Researcher: The target is a bacterial C_GCAxxG_C_C family protein: MTDRVQTAVALRGEKGYNCAQAVLAAYADLFGLDEPTALKIAEGFGTGMGGMGETCGALTAAYMLVGLMNATGSPDKAVRADTYKKVRELTRAFKNETGATLCRELKGEGGRPVVPCPVCIATAARLFEETMNRAGKAAKIKSID

The starting antibody Fv, numbered sequentially along each chain, is: VH: QVQLQQPGTDLVKPGASVKLSCKASGYTFKVQDIHWVKQRPGQGLEWIGNIDLRYGIKNQNEKFKNKATLTVDKSSSTAYMHLSSLTSEDSAVYYCAIQRRGLAYWGQGTTLTVSS VL: DIVMTQSQKFMSTSVGDRVSVTCKASQNIKKNVAWYQQKPGQSPKALIYSASKRYSGVPDRFTGSGSGTDFTLTISDVQSEDLTEYFCEQDYDKTSTFGGGTKLEIK

In silico complex, binder last:
Amino acid sequence: MTDRVQTAVALRGEKGYNCAQAVLAAYADLFGLDEPTALKIAEGFGTGMGGMGETCGALTAAYMLVGLMNATGSPDKAVRADTYKKVRELTRAFKNETGATLCRELKGEGGRPVVPCPVCIATAARLFEETMNRAGKAAKIKSID
Amino acid sequence: QVQLQQPGTDLVKPGASVKLSCKASGYTFKVQDIHWVKQRPGQGLEWIGNIDLRYGIKNQNEKFKNKATLTVDKSSSTAYMHLSSLTSEDSAVYYCAIQRRGLAYWGQGTTLTVSS
Amino acid sequence: DIVMTQSQKFMSTSVGDRVSVTCKASQNIKKNVAWYQQKPGQSPKALIYSASKRYSGVPDRFTGSGSGTDFTLTISDVQSEDLTEYFCEQDYDKTSTFGGGTKLEIK
Repeated sequence: MTDRVQTAVALRGEKGYNCAQAVLAAYADLFGLDEPTALKIAEGFGTGMGGMGETCGALTAAYMLVGLMNATGSPDKAVRADTYKKVRELTRAFKNETGATLCRELKGEGGRPVVPCPVCIATAARLFEETMNRAGKAAKIKSID
Repeated sequence: QVQLQQPGTDLVKPGASVKLSCKASGYTFKVQDIHWVKQRPGQGLEWIGNIDLRYGIKNQNEKFKNKATLTVDKSSSTAYMHLSSLTSEDSAVYYCAIQRRGLAYWGQGTTLTVSS
Repeated sequence: DIVMTQSQKFMSTSVGDRVSVTCKASQNIKKNVAWYQQKPGQSPKALIYSASKRYSGVPDRFTGSGSGTDFTLTISDVQSEDLTEYFCEQDYDKTSTFGGGTKLEIK
């Protein structure tokens, strides 16, 4: 695991962040997003979007990070198409590795989850890093450290 | 077909250590949770712990915290369990199993004999 | 510390009978129980997950039931190959606990 992937896992386990908060906060500084604001933005995505068991919060945080990395802050059809492509590729990879995208399927019927939250966090974070590296953003990560 | 390959036997002396292996093959998801289970001769099943093959994230039965150390080699899809300070109480069959819902796929087990 | 209790170590039955193996949890674990069959000299084989759902390839004569603290594996029309040992397992929390096992024997 990379240092930031380990940070994301630790934020969930040690600071009580939900899965979305853990992933977003672990990378927020790379994009000029302060941690309190990251926590507010991601708050509602925990436990599959407000506890509804929908899309995994770790995965939706990875979508937010793809947007922060790729979008310009103004509507642009070509940039949006590229952003959506990256999101689809990341989602397919997540599903291929974990077997699902929905929190209710990853967790299963109460008790011990089918795929534990720390593993979902690590997977989403790693897949975002791989997406960023393919887009030629690796040098920016190292320069911030 | 999902398969878990374990060595069949290992014979060790008291006080020694051993590293048991469990190699996953066939189609699995790249994120895979491997469980370790102990069974002494003529006795029931005892859960030792689990570890995921990709990241090494683990949970462990407190009873085994000073006996067993779980690790993975993700490049070879192999889980390892290191057992230390072996005594005759450690003589058992050690299974690995893959969790999907429940422990769906089991290895054939490694029979460990601790004898002087 | 969830204890799974199979109160009967041995049960006698005959081919063609209906038999029920019971398992009691020390606390409410909802439906987080799995059942395993183990023949002598072999690894355990998964039968049931989530208290009542059969794994693919498990014969219909094996049925699981229960929730909360009381769980049952029922074998209808017992076959000779079913005369072996059965374990329940809780998978409710981060840890796992097995019952002590129940051996089905010929009457």

Modeller: Every structure and every verdict on binding here comes from prediction, not measurement.

Researcher: What happens with VH F29Y plus VL D93S and S96G?

Modeller: VH Phe29 rests against target Glu97, Thr98 and Gly99, while both VL residues graze target Arg112. The combination is predicted to be beneficial and is carried forward. VH Tyr29 still covers Thr98 and Gly99, and VH Lys30 and Arg100 gain hydrogen bonds to the target backbone, which may outweigh one lost by VH Gln99.

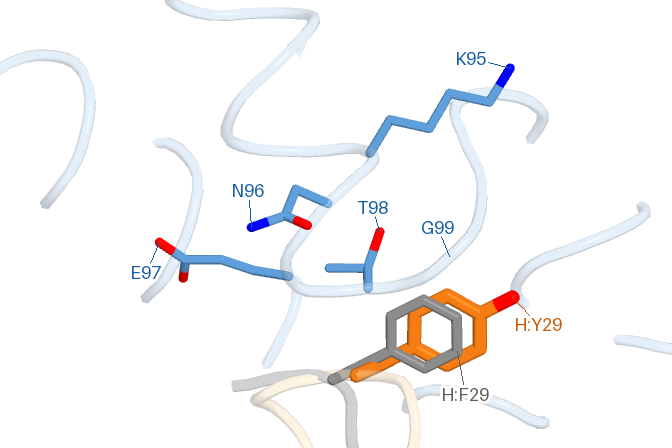
VH F29Y beside target Lys95 to Gly99, with the old side chain gray, the new one orange and target residues blue. In every panel, a dashed line is a polar contact in that particular model; the text follows the consensus of the predictions, so the two can differ.

Researcher: And adding VH L103K and VL N32R?

Modeller: VH Leu103 skims target Arg112; VL Asn32 contacts target Gly110 and hydrogen-bonds to Gly111's backbone. This pair is predicted to be neutral and is not kept. Neither new residue engages firmly, but gains elsewhere, including VH Asp33 against target Pro116, may compensate.

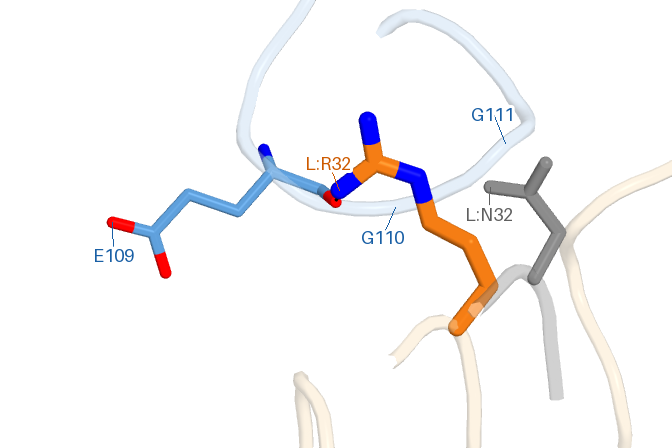
VL N32R beside target Glu109, Gly110 and Gly111.

Researcher: What about VH R100Y with VL G96S?

Modeller: VH Arg100 hydrogen-bonds to target Thr98's backbone and lies against Val114; VL Gly96 grazes target Arg112. The predicted effect is strongly deleterious. VH Tyr100 finds no lasting contact, and VH Tyr29 loses its packing. Arginine's reach may have helped seat the neighboring loop, though neither replacement is isolated.

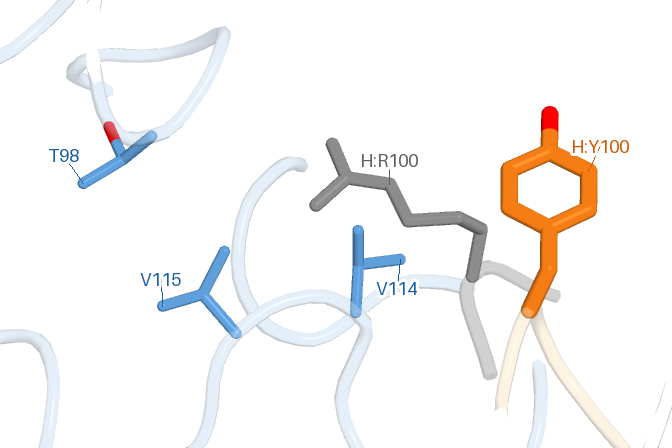
VH R100Y with target Thr98, Val114 and Val115.

Researcher: How do VH I34L, N50Q and R54F fare with VL D91L?

Modeller: VH Ile34 and Asn50 lack steady target contacts, and VH Arg54 presses against target Arg126. VL Asp91 makes backbone hydrogen bonds with target Gly111 and Arg112. Predicted to be beneficial, this becomes the best design so far. The pose shifts: VH Lys30 gains a salt bridge to target Glu97, while VL Leu91 disengages. Separating two positive arginines may help, although VH Lys30 now approaches Arg126 itself.

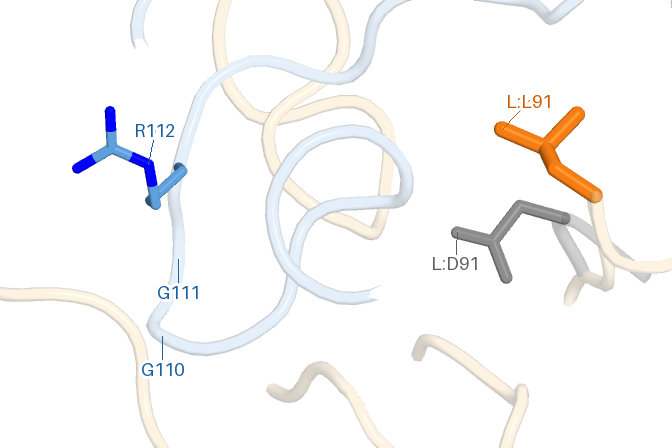
VL D91L near target Gly110, Gly111 and Arg112.

Researcher: From there, what about VH Y29F, V31I, Y55F and R101Y?

Modeller: VH Tyr29 and Val31 meet the target around Glu97 and Thr98, and VH Arg101 hydrogen-bonds to target Gly108's backbone. VH Tyr55 nestles against target Met1, Val119, Ala122 and Thr123, hydrogen-bonding to Thr123 and Arg126. The set is predicted to be strongly deleterious. No reliable pose emerges, so the loss of hydrogen-bonding groups is only a possible cause.

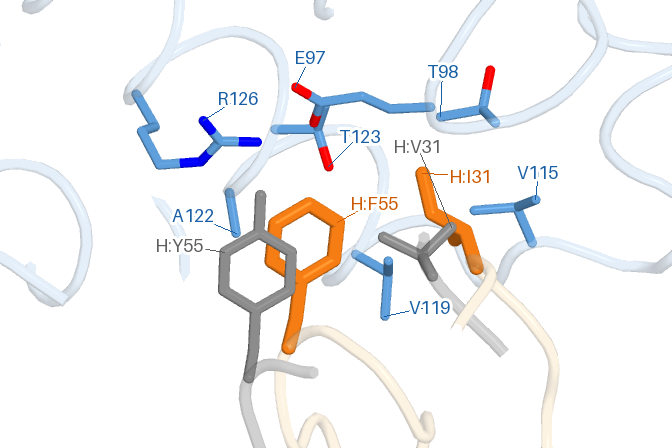
VH Y55F and V31I laid onto the earlier pose, near target Glu97, Val119, Thr123 and Arg126.

Researcher: And VH Y55V with Q99Y?

Modeller: VH Tyr55 has that network on the target helix, and VH Gln99 touches target Val114. These replacements are predicted to be deleterious. In a shifted pose, VH Val55 reaches only target Ala122, while VH Tyr99 meets target Arg112. Valine has neither ring nor hydroxyl, and the new contacts probably cannot repay that loss.

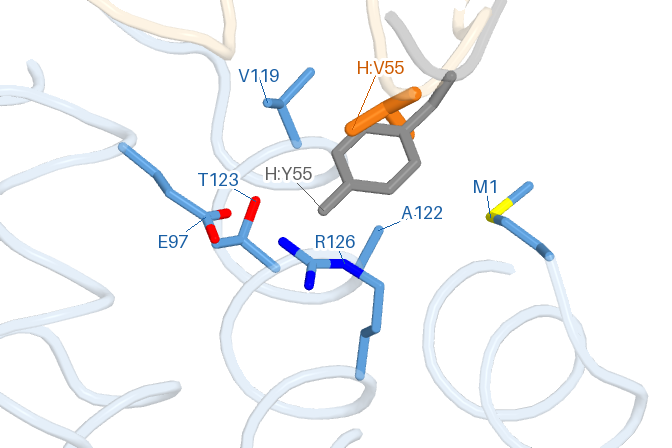
VH Y55V among target Met1, Val119, Ala122, Thr123 and Arg126.

Researcher: What comes of VH Y29S, K30R and R101Y?

Modeller: VH Tyr29 covers target Glu97 to Gly99 and Pro113, VH Lys30 pairs with target Glu97, and VH Arg101 holds target Gly108. The prediction is strongly deleterious. With no dependable pose, contacts cannot explain it, though retaining a positive charge at VH position 30 is evidently insufficient.

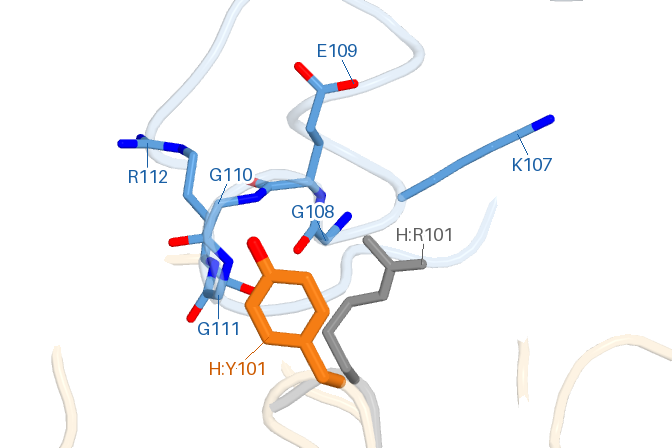
VH R101Y laid onto the earlier pose, beside target Lys107 to Arg112.

Researcher: Suppose the replacements are VH K30D, D52Y, R100Y and R101N?

Modeller: The old residues touch target Glu97, Val119, Pro113 and Gly108, respectively. Together, the changes are predicted to be highly deleterious. The antibody's placement becomes uncertain. An aspartate facing Glu97 could be repelled, but any of the four might contribute.

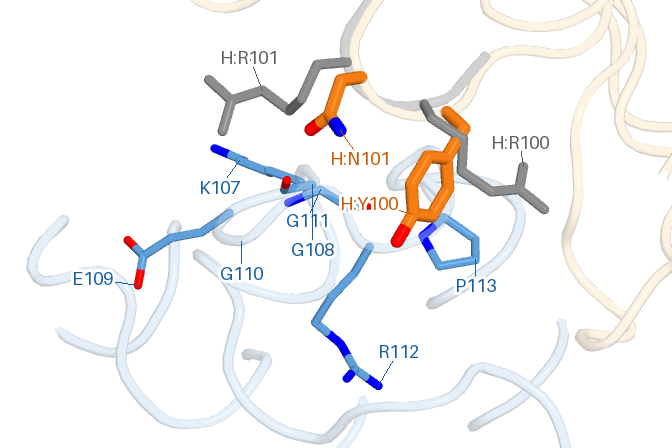
VH R101N and R100Y laid onto the earlier pose, along target Lys107 to Pro113.

Researcher: How about VH Y29F, D52K, F54W and Y55W?

Modeller: VH Tyr29 lies around target Thr98, while VH Asp52, Phe54 and Tyr55 face the target helix from Val119 to Arg126. A strongly deleterious effect is predicted, without a trustworthy pose. Two tryptophans and a charge reversal may be more than this loop accommodates against the helix.

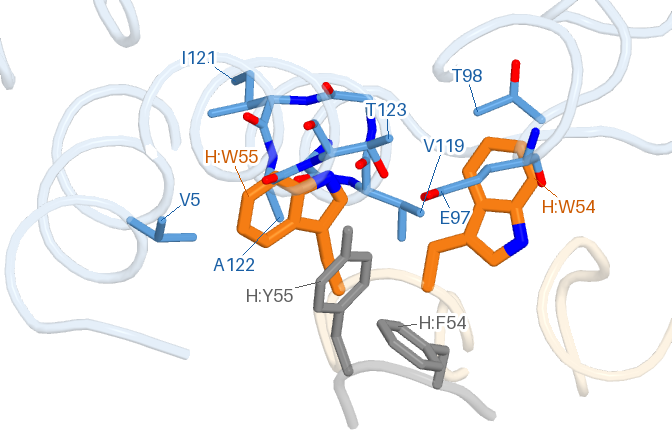
VH Y55W and F54W laid onto the earlier pose, near target Val5 and Pro118 to Thr123.

Researcher: And VH V31A with R101K?

Modeller: VH Val31 touches target Thr98, Val115 and Val119 and shares a backbone hydrogen bond with Glu97; VH Arg101 bonds to target Gly108. The pair is predicted to be severely deleterious, and the pose is unresolved. Both new side chains are shorter, so reach may matter even when hydrophobicity and charge are preserved.

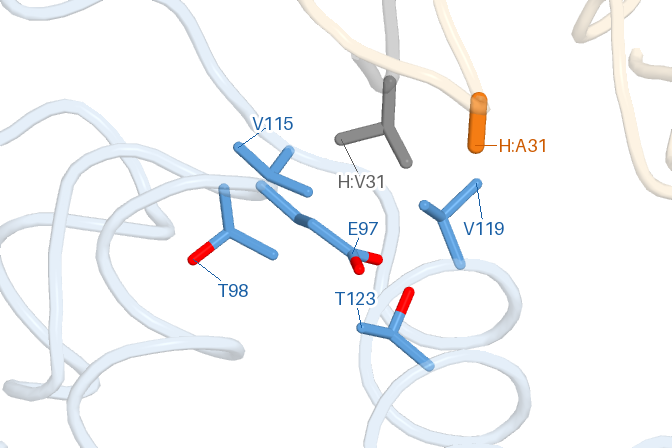
VH V31A with target Glu97, Thr98, Val115 and Val119.

Researcher: What do VH Y29H, Y55F and R100I do?

Modeller: VH Tyr29 and Arg100 both contact target Pro113, and VH Tyr55 hydrogen-bonds to target Thr123 and Arg126. This design is predicted to be strongly deleterious, with no clear placement. Phenylalanine lacks tyrosine's hydroxyl, which could matter, but its effect cannot be separated from the others.

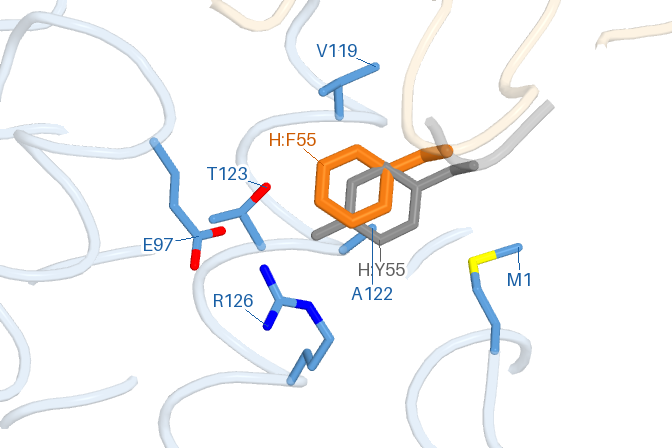
VH Y55F laid onto the earlier pose, among target Met1, Val119, Thr123 and Arg126.

Researcher: What about VH D33T and G102I?

Modeller: VH Asp33 leans on target Pro116; VH Gly102 has no steady target contact. The replacements are predicted to be beneficial and join the best design so far. VH Thr33 only brushes target Val114 and Pro116, and VH Ile102 stays clear. However, VH His35, Trp47 and Gln99 now engage target Arg112, suggesting an indirect gain through loop shape. Removing a charge beside nonpolar residues may also help.

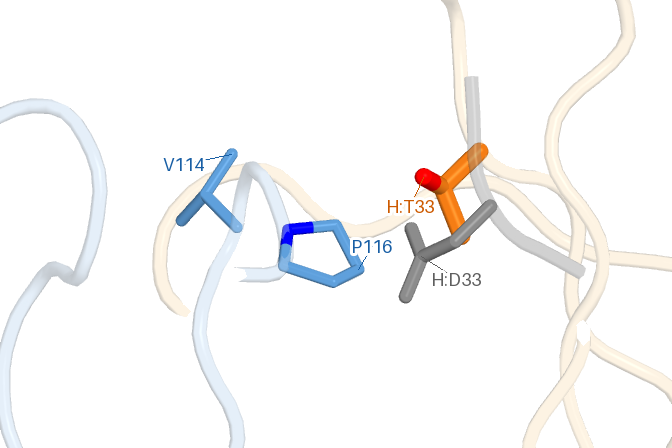
VH D33T beside target Val114 and Pro116.

Researcher: On that background, how do VH Y29H and Y55H fare with VL E89Y?

Modeller: The VH tyrosines occupy their patches around target Thr98 and Thr123, and VL Glu89 forms a salt bridge with target Arg112. The result is predicted to be strongly deleterious. Both histidines retain some contacts, but VH His55 loses target Val119 and the bonds to Thr123. VL Tyr89 disengages, and VH His35, Trp47 and Gln99 lose contacts with Arg112. Losses at both sites probably contribute.

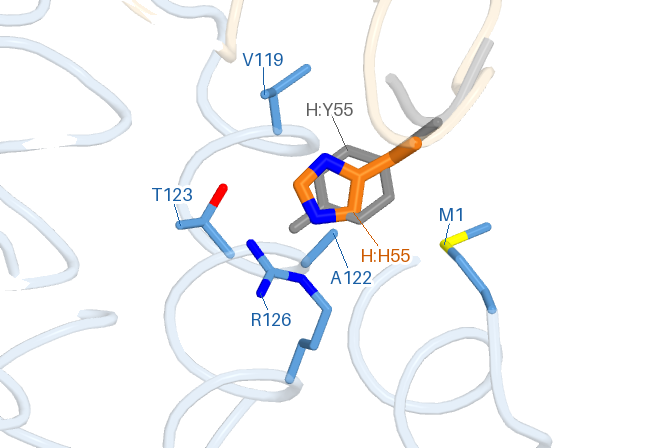
VH Y55H among target Met1, Val119, Ala122, Thr123 and Arg126.

Researcher: And VH T33D with D52V?

Modeller: VH Thr33 skims target Val114 and Pro116, and VH Asp52 rests on target Val119. The predicted effect is deleterious. VH Val52 still meets Val119, but VH Asp33 makes no steady contact. Target Arg112 loses its salt bridge to VL Glu89 and its backbone bond to VH Gln99, a plausible cause.

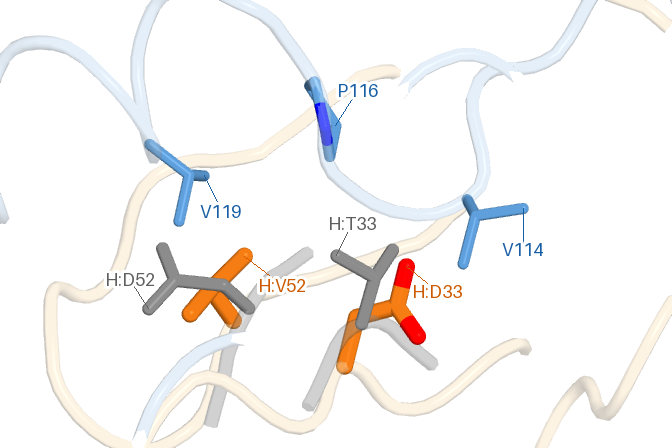
VH D52V and T33D near target Val114, Pro116 and Val119.

Researcher: Which design is best overall?

Modeller: The one carrying VH F29Y, D33T, I34L, N50Q, R54F and G102I with VL D91L, D93S and S96G. Together these are predicted to be strongly beneficial relative to the start, and the interface is confidently modelled. Its sequence is: VH: QVQLQQPGTDLVKPGASVKLSCKASGYTYKVQTLHWVKQRPGQGLEWIGQIDLFYGIKNQNEKFKNKATLTVDKSSSTAYMHLSSLTSEDSAVYYCAIQRRILAYWGQGTTLTVSS VL: DIVMTQSQKFMSTSVGDRVSVTCKASQNIKKNVAWYQQKPGQSPKALIYSASKRYSGVPDRFTGSGSGTDFTLTISDVQSEDLTEYFCEQLYSKTGTFGGGTKLEIK

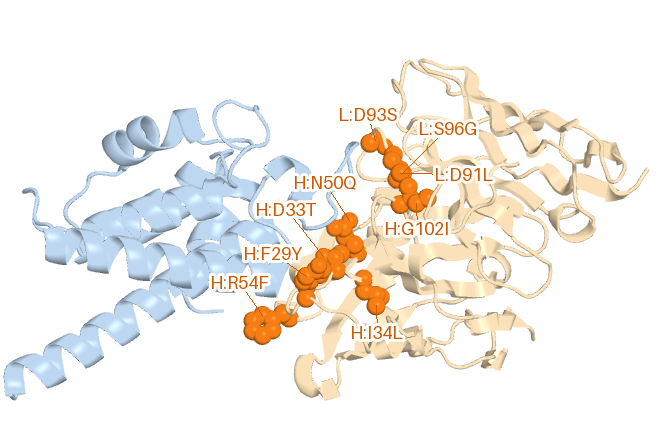
The whole final complex, with the target pale blue, the binder pale orange and side chains that differ from the start as orange spheres.

Researcher: What does this target want from a binder?

Modeller: The predictions favor engaging three patches. On the target helix from Val119 to Arg126, they favor VH Tyr55, whose ring packs while its hydroxyl can hydrogen-bond. VH Asp52 and Ile57 flank it, and uncharged VH Phe54 faces Arg126.

Around target Glu97 to Gly99, they favor aromatic VH Tyr29, positive VH Lys30 and compact, hydrophobic VH Val31, the last two also bonding through their backbones.

Along the target loop from Glu109 to Arg112, they favor complementary charges. VH Arg101 and VL Lys53 pair with Glu109, while VL Glu89 pairs with Arg112, supported by VH His35, Trp47 and Gln99. Nearby, VH position 33 appears better suited to threonine than aspartate.

They disfavor designs that exchange VH Tyr55, even for another aromatic, replace VH Lys30, Val31, Arg100 or Arg101, or break the salt bridge to target Arg112. Because the replacements all come in combinations, each single-position preference remains an inference.